Q: What is the target, and where does the binder sit on it?

A: It is the UPF0235 protein CMH81_03230 from Nitrospirales, possibly just one domain of it. The binder, a nanobody, sits on a surface of strands and loops, with a helix alongside. All structures and effects on binding here are computed predictions rather than measurements.

Q: The target sequence is: MGRPLVATSQNSTIVTVRVLPRSSHDKICGVVDGIIRLRVSAPPVDGKANARCITLLSKELGIPVSAVQIMRGERSRVKLLRIQGMSEHEIFTKLE

The starting nanobody is: QVQLQESGGGLVQAGGSLRLSCAASGYGFSARGMGWYRQAPGKEREFVAAIDIFGSTNYADSVKGRFTISRDNAKNTVYLQMNSLKPEDTAVYYCAAKRGSADEYDYWGQGTQVTVSS

Folding the sequences together gives this model.
């Protein structure tokens, strides 16, 4: 049984993240109507902002950074991320 | 919650044009996928057009080349430009919005009637 059953699409969730205007430190600002709000200490459209979003979400959700992947919107204030190993309900409950 | 209100429907002759508008209220319009659906009497509601949060569009085959979906995030409004209208386009048109990244549309407008006479 060498197949990676843990990596099935049923165990990943796509979430919408809105990066608010930058602040002095990285922070989850909550979930509003299915949209995760956060601030990072980098411009929202910067590659540094992407890395900070991944690290922040990994920390707040208690999952490895490899479980957080930006799918689209790398240069946008609005980003689509894939979260492996958590349902939408679990994610939103933890971040609210 | 998100509320959606369509406008711009009416009676038009075949070959004519109409522009539908959908004003959205509530948080996060720019972070939502938006769509238009329609329902003719006695038929199931059918997909017409969608526009995602990055501006990428998708259309039903029956309207490609005739209809254009667009959005104005500053005005929290999505549009459907309908050209070369046919009697088969007669329906109630519904604006729809997604809740976050869900594949389903959770929010629906009241609908606006479009009637295309031959």
């Amino acid at each position: 049984m060498g197949r990676p059953l843990v990596a099935t699409s049923q165990n990943s969730t796509i979430v919408t993240v809105r990066v608010l205007p930058r602040s002095s430190h990285d922070k989850i600002c909550g979930v509003v109507d299915g949209i995760i709000r956060l601030r990072v200490s980098a411009p929202p459209v910067d590659g540094k902002a992407n890395a900070r979003c991944i690290t922040l979400l990994s920390k707040e959700l208690g999952i490895p950074v490899s479980a957080v992947q930006i799918m689209r919107g790398e240069r946008s204030r609005v980003k689509l991320l894939r979260i492996q190993g958590m349902s939408e309900h679990e994610i939103f409950t933890k971040l609210e | 919650q998100v509320q959606l209100q369509e406008s711009g429907g009416g009676l038009v002759q075949a070959g004519g044009s109409l522009r539908l508008s959908c004003a959205a209220s509530g948080y996060g319009f720019s972070a939502r996928g938006m769509g238009w659906y329609r329902q003719a009497p006695g038929k199931e509601r059918e997909f017409v057009a969608a526009i995602d949060i990055f501006g990428s569009t998708n259309y039903a085959d029956s309207v490609k080349g005739r209809f254009t979906i667009s959005r104005d995030n500053a005005k929290n409004t999505v549009y459907l430009q309908m050209n070369s209208l046919k009697p088969e386009d007669t329906a109630v048109y519904y604006c729809a919005a997604k809740r976050g990244s869900a594949d389903e549309y959770d929010y629906w407008g009241q609908g606006t009637q479009v009637t295309v006479s031959s």

How are residues numbered?

A: Sequentially along each chain, without an antibody numbering scheme. Every change is in the nanobody, and each candidate is compared with the parent sequence, the best design so far.

Q: Binder Ser56, in CDR2, grazes target Arg72. Is the p.Ser56Asn variant predicted to be the better binder?

A: No, predicted worse. It has no reliable pose, and so faint an original contact does not explain why. Ser56 stays.

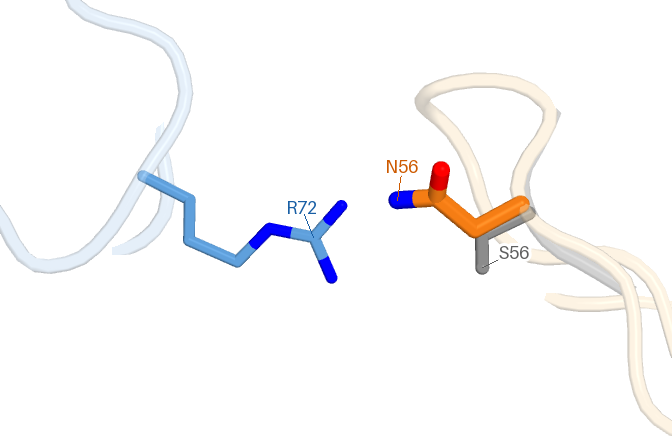
The p.Ser56Asn change beside target Arg72, with the old side chain gray, the new one orange and target residues blue. Here and below, any dashes link polar atoms that lie close in one sampled model; the text counts only contacts that most of the models share.

Q: In CDR1, Tyr27 lies against target Val32, Ile35 and Arg37, hydrogen bonding to the last, while Arg32 forms a salt bridge with target Asp33. How do p.Tyr27Trp and p.Arg32Ile together affect the thermodynamic favourability of binding?

A: It is predicted to go down, and no dependable pose emerges. Tryptophan is bulkier and lacks the hydroxyl, and isoleucine cannot pair with an acid, so either could be responsible. Both are dropped.

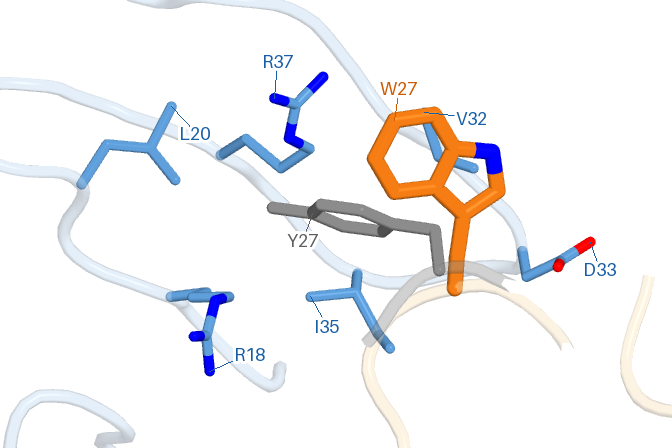
The p.Tyr27Trp change near target Val32, Ile35 and Arg37.

Q: Ile53 in CDR2 rests on target Leu80, and Asp103 in CDR3 has no steady contact. Would p.Ile53Val with p.Asp103Glu disrupt binding?

A: No, the pair is predicted to enhance it and enters the parent sequence. Val53 meets target Val78 instead, while Glu103 also finds no lasting partner. The shorter side chain may fit this hydrophobic patch better, but neither change is seen alone.

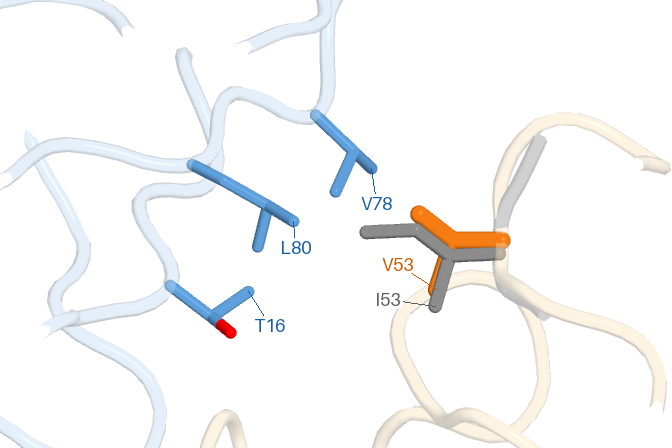
The p.Ile53Val change near target Val78 and Leu80.

Q: In CDR1, Gly28 brushes target Arg18 and Ile35, and Ser30 hydrogen bonds to that arginine. Phe54 in CDR2 covers target Arg72, Gly73, Val78 and Leu80. Would p.Gly28Arg, p.Ser30Thr and p.Phe54Ile hurt the binder's grip?

A: Yes, they are predicted to weaken it greatly, leaving no credible pose. The new arginine may repel target Arg18, and isoleucine lacks the flat ring that spans four target residues. None is kept.

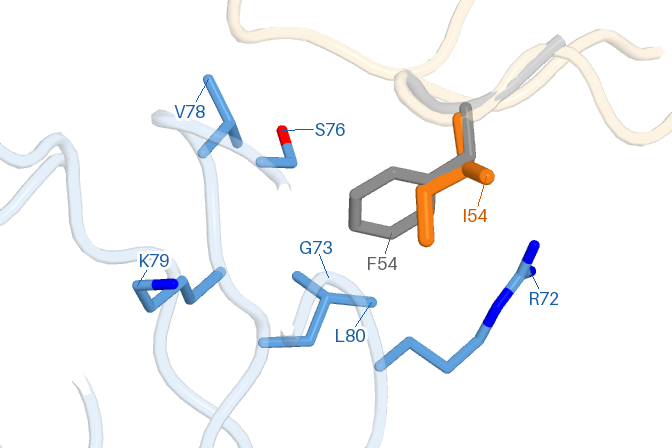
The p.Phe54Ile change, overlaid on the earlier design's pose, near target Arg72, Gly73, Val78 and Leu80.

Q: Given Gly28's light touch on target Arg18 and Ile35, what does p.Gly28Val alone mean for target engagement?

A: Probably weaker engagement, by the prediction. Val28 does lean on target Arg18, but an added contact need not help. The loop may need glycine's small size or backbone freedom, so Gly28 stays.

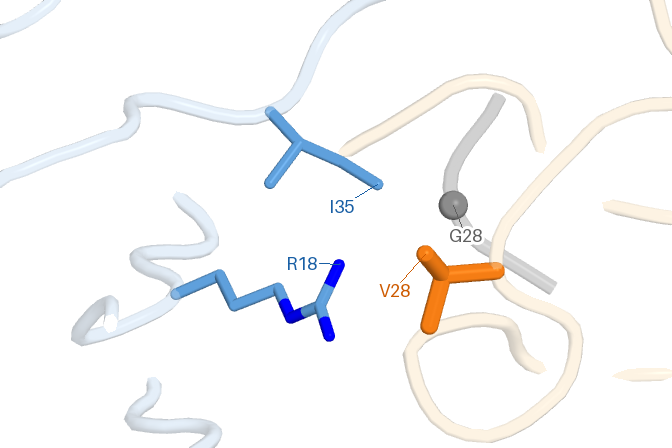
The p.Gly28Val change beside target Arg18 and Ile35.

Q: Ser30 bonds to target Arg18, Phe54 covers the patch around target Arg72, and Tyr107 in CDR3 hydrogen bonds to target Asp33. Do p.Ser30Lys, p.Phe54Trp and p.Tyr107Ile weaken or strengthen binding?

A: They weaken predicted binding sharply, and the pose becomes uncertain. Lysine brings like charges together at target Arg18, tryptophan may be too large, and isoleucine cannot make the hydrogen bond. The blame cannot be divided, and all are dropped.

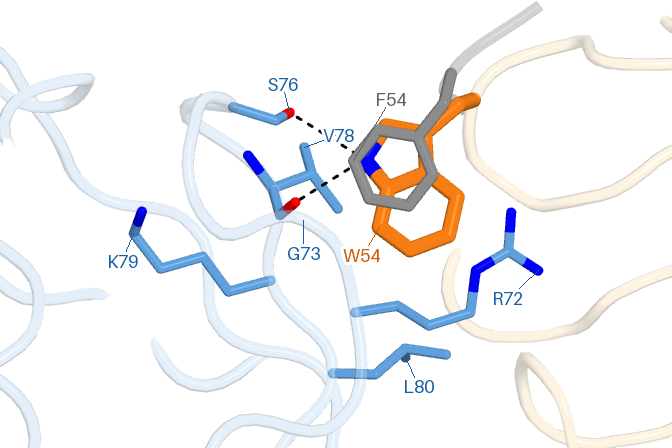
The p.Phe54Trp change near target Arg72, Gly73, Val78 and Leu80.

Q: Starting again from Ser30's hydrogen bond to target Arg18, is p.Ser30Asp predicted to give the better binder?

A: Yes, predicted better. Asp30 forms a salt bridge with that arginine. As this is the only change, charge pairing is the likely reason, and it joins the parent sequence.

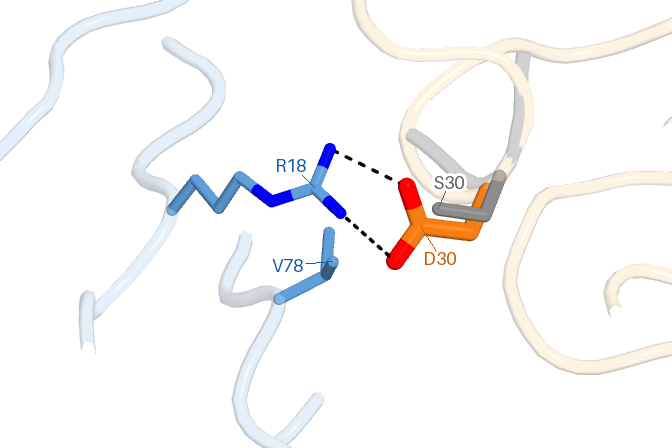
The p.Ser30Asp change near target Arg18 and Val78.

Q: Gly28 skims target Arg18 and Ile35, and Arg99 in CDR3 lies against target Asp33, forming a salt bridge. How do p.Gly28Asp and p.Arg99Lys affect the favourability of binding?

A: It goes down in the prediction. Asp28 bridges to target Arg18 and Arg37 and touches Ile35, but Lys99 keeps its contact without the salt bridge. Binder Tyr27 also loses target Val32 and Ile35, and binder Ala31 loses Ile35. The new charge pairs may come at the cost of hydrophobic packing. Neither change is kept.

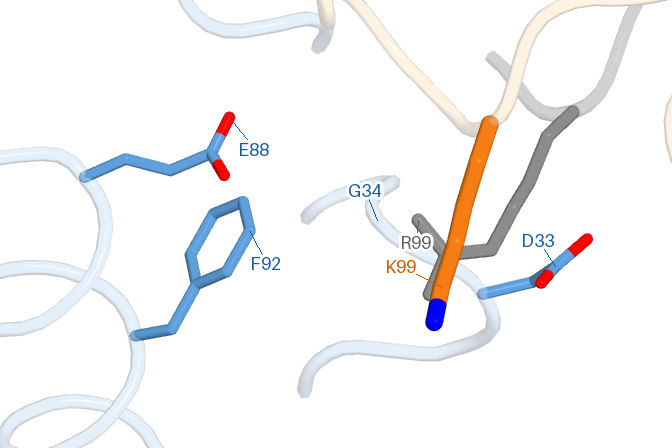
The p.Arg99Lys change near target Asp33, Gly34 and Glu88.

Q: In CDR3, Glu104 and Asp106 have no steady contacts, while Tyr107 hydrogen bonds to target Asp33. Would p.Glu104Gly, p.Asp106Ala and p.Tyr107Gly disrupt binding?

A: No, predicted binding improves, and all three are carried forward. Neither glycine holds the target, but Ala106 touches target Asp33. Binder Ala102 gains target Glu88 and Phe92, and binder Arg32 gains Ile35. Binder Phe54 loses target Val78, and binder Arg99 loses its bridge to Asp33. Removing two acids may ease repulsion from the target's acids and let the loop settle, though no single change can be credited.

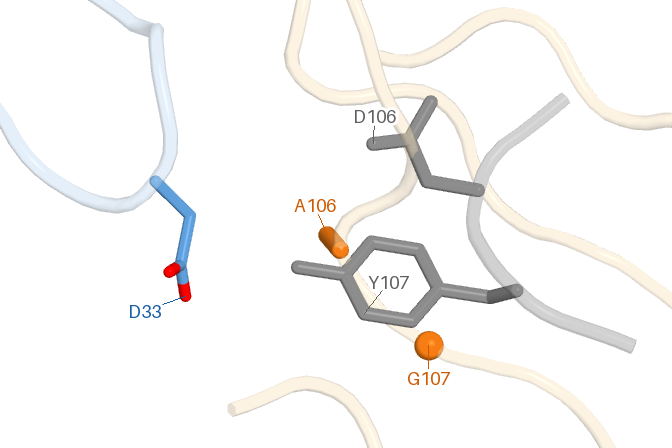
The p.Tyr107Gly and p.Asp106Ala changes beside target Asp33.

Q: Gly28 now grazes only target Ile35, and Gly100 in CDR3 sits lightly against target Thr16, Asp33, Gly34 and Ile35. Would p.Gly28Ser with p.Gly100Ser hurt the grip?

A: Yes, the modelled grip is far weaker. Ser28 brushes target Arg18 and Ser100 hydrogen bonds to target Glu88, but binder Tyr27 comes away from target Ile35 and Arg37. Even small side chains may displace these loops, so both glycines stay.

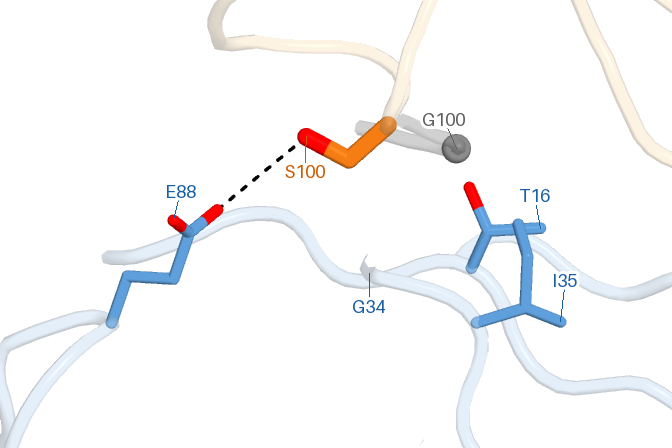
The p.Gly100Ser change near target Thr16, Gly34, Ile35 and Glu88.

Q: Tyr27 holds target Val32, Ile35 and Arg37. In CDR2, Asp52 forms a salt bridge with target Arg72, and Val53 touches target Val78. What do p.Tyr27Phe, p.Asp52Trp and p.Val53Thr mean for engagement?

A: Much weaker predicted engagement, with no trustworthy pose. The candidate removes a hydroxyl, replaces a paired acid with a bulky ring and puts a polar group on a hydrophobic patch. Any of these could contribute, and none is kept.

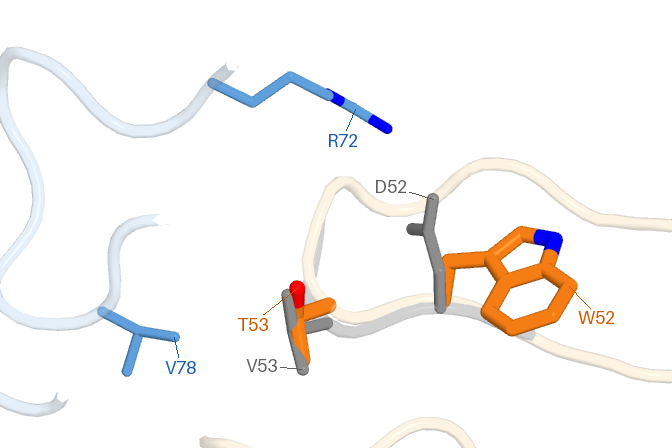
The p.Asp52Trp and p.Val53Thr changes, overlaid on the earlier design's pose, near target Arg72 and Val78.

Q: Asp30 pairs with target Arg18, and Ala31 nestles against target Ile35 and Val78. Arg32 touches target Ile35 and grips Asp33 by a salt bridge and a bond to its backbone. Do p.Asp30Thr, p.Ala31Glu and p.Arg32Lys weaken or strengthen binding?

A: They weaken it greatly in the prediction. Thr30 only grazes target Val78, while Glu31 takes over the Arg18 bridge and keeps alanine's contacts. Lys32 retains the Asp33 bridge but loses the backbone bond and Ile35. Binder Ser56 gains a bond to target Arg72, yet binder Tyr27 loses target Val32 and Ile35. Preserving charge pairs seems insufficient when the surrounding fit shifts. The parent sequence stands.

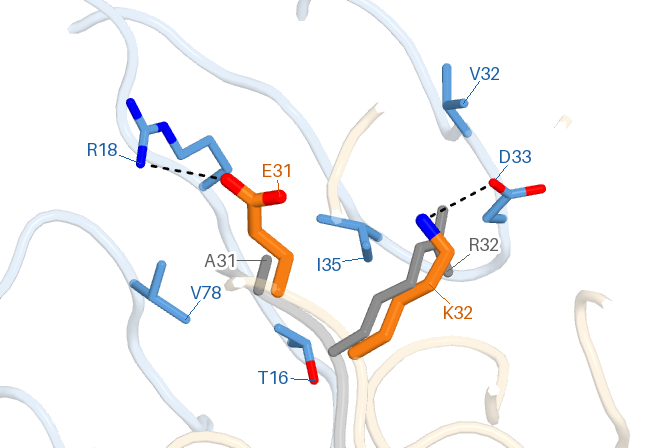
The p.Ala31Glu and p.Arg32Lys changes near target Arg18, Asp33, Ile35 and Val78.

Q: Gly100 lies lightly along target Thr16 and Asp33 to Ile35, and Ala102 rests on target Glu88 and Phe92. Is p.Gly100Met with p.Ala102Ser predicted to be the better binder?

A: No, predicted far worse, without a convincing pose. Methionine may find no room, and serine may suit the target's phenylalanine less than alanine does. Both are dropped.

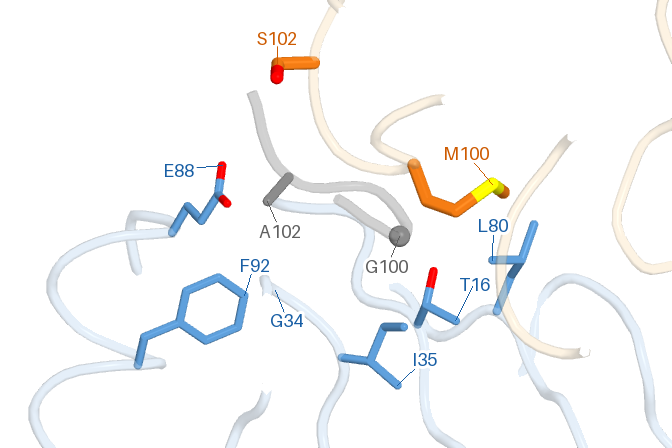
The p.Gly100Met and p.Ala102Ser changes near target Thr16, Ile35, Glu88 and Phe92.

Q: Tyr27 contacts target Val32, Ile35 and Arg37, while Arg32 holds target Asp33 and Ile35. How do p.Tyr27Leu and p.Arg32Tyr affect the favourability of binding?

A: It is predicted to be about the same. Leu27 has no steady contact, but Tyr32 lies against target Asp33 and Ile35 and hydrogen bonds to the former. Binder Ala31, Phe54 and Gly100 gain contacts with target Arg18, Val78 and Thr16 respectively, while binder Arg99 and Ser101 lose some. Gains and losses may cancel, and the parent sequence stays.

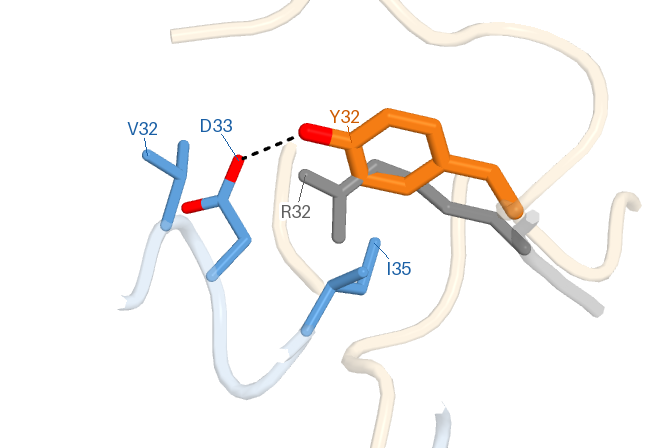
The p.Arg32Tyr change near target Val32, Asp33 and Ile35.

Q: Asp30 and Asp52 pair with target Arg18 and Arg72 respectively, and Gly107 has no steady contact. Would p.Asp30Gly, p.Asp52Asn and p.Gly107Tyr disrupt binding?

A: Yes, predicted binding is severely disrupted. Gly30 and Asn52 only skim those arginines. Tyr107 bonds to target Asp33 again, but binder Arg32 and Ala102 lose contacts. Losing both salt bridges is a plausible cause, though not isolated. None is kept.

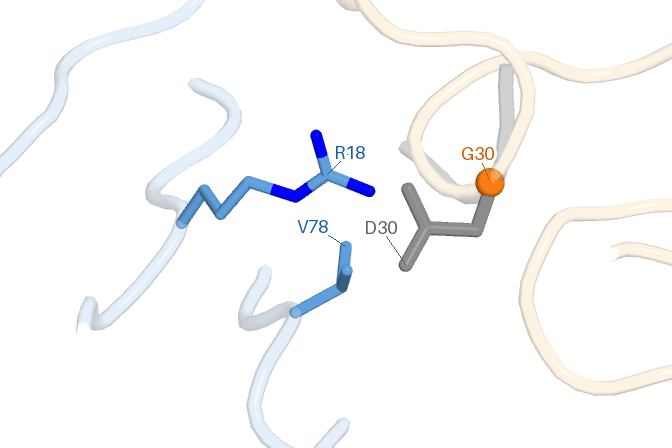
The p.Asp30Gly change near target Arg18 and Val78.

Q: Tyr27 lies on target Val32 and Ile35 and bonds to Arg37, Ser56 grazes target Arg72, and Ala102 meets target Glu88 and Phe92. Would p.Tyr27Phe, p.Ser56Lys and p.Ala102Pro hurt the grip?

A: Yes, it is predicted to be far weaker. Phe27 and Lys56 have no lasting contacts, and Pro102 only brushes target Ile14 and Glu88. Binder Ser101 leaves target Ile14 and Val15 and bonds to Glu88, suggesting that CDR3 shifts, perhaps because proline constrains it. All three are dropped.

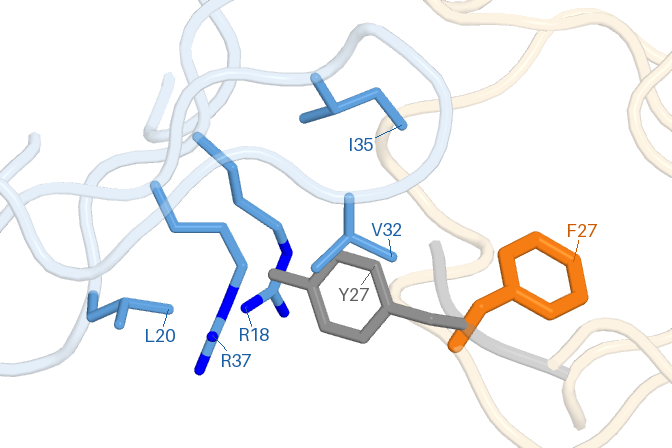
The p.Tyr27Phe change near target Val32, Ile35 and Arg37.

Q: Which design is best overall?

A: The one carrying p.Ser30Asp, p.Ile53Val, p.Asp103Glu, p.Glu104Gly, p.Asp106Ala and p.Tyr107Gly. It is predicted to bind far better than the start, with moderate confidence in its interface.

Its sequence is: QVQLQESGGGLVQAGGSLRLSCAASGYGFDARGMGWYRQAPGKEREFVAAIDVFGSTNYADSVKGRFTISRDNAKNTVYLQMNSLKPEDTAVYYCAAKRGSAEGYAGWGQGTQVTVSS

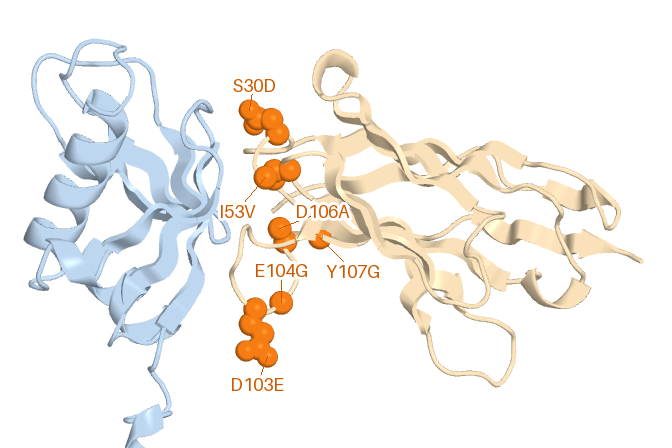
The final complex, with the target pale blue, the binder pale orange and side chains differing from the start as orange spheres.

Q: What does this target want from a binder?

A: The predictions favor complementary charges: binder Asp30 and Asp52 facing target Arg18 and Arg72, and binder Arg32 and Arg99 facing target Asp33 and Glu88. Asp30 has the clearest support, since its gain appears alone.

They also favor compact nonpolar side chains at binder positions 31, 53 and 102, against target Ile35, Val78 and Phe92. Binder Phe54 covers target Arg72, Gly73 and Leu80, and binder Ser101 hydrogen bonds to target Thr16. Binder Tyr27 suits the patch around target Ile35, although leucine there with tyrosine at 32 is predicted comparable.

The predictions argue against side chains at the binder's glycines 28 and 100, positive charges near target Arg18, and restoring the original CDR3 residues 104, 106 and 107 as a set. Most of these lessons rest on combined changes, but they suggest avoiding new contacts that displace existing packing.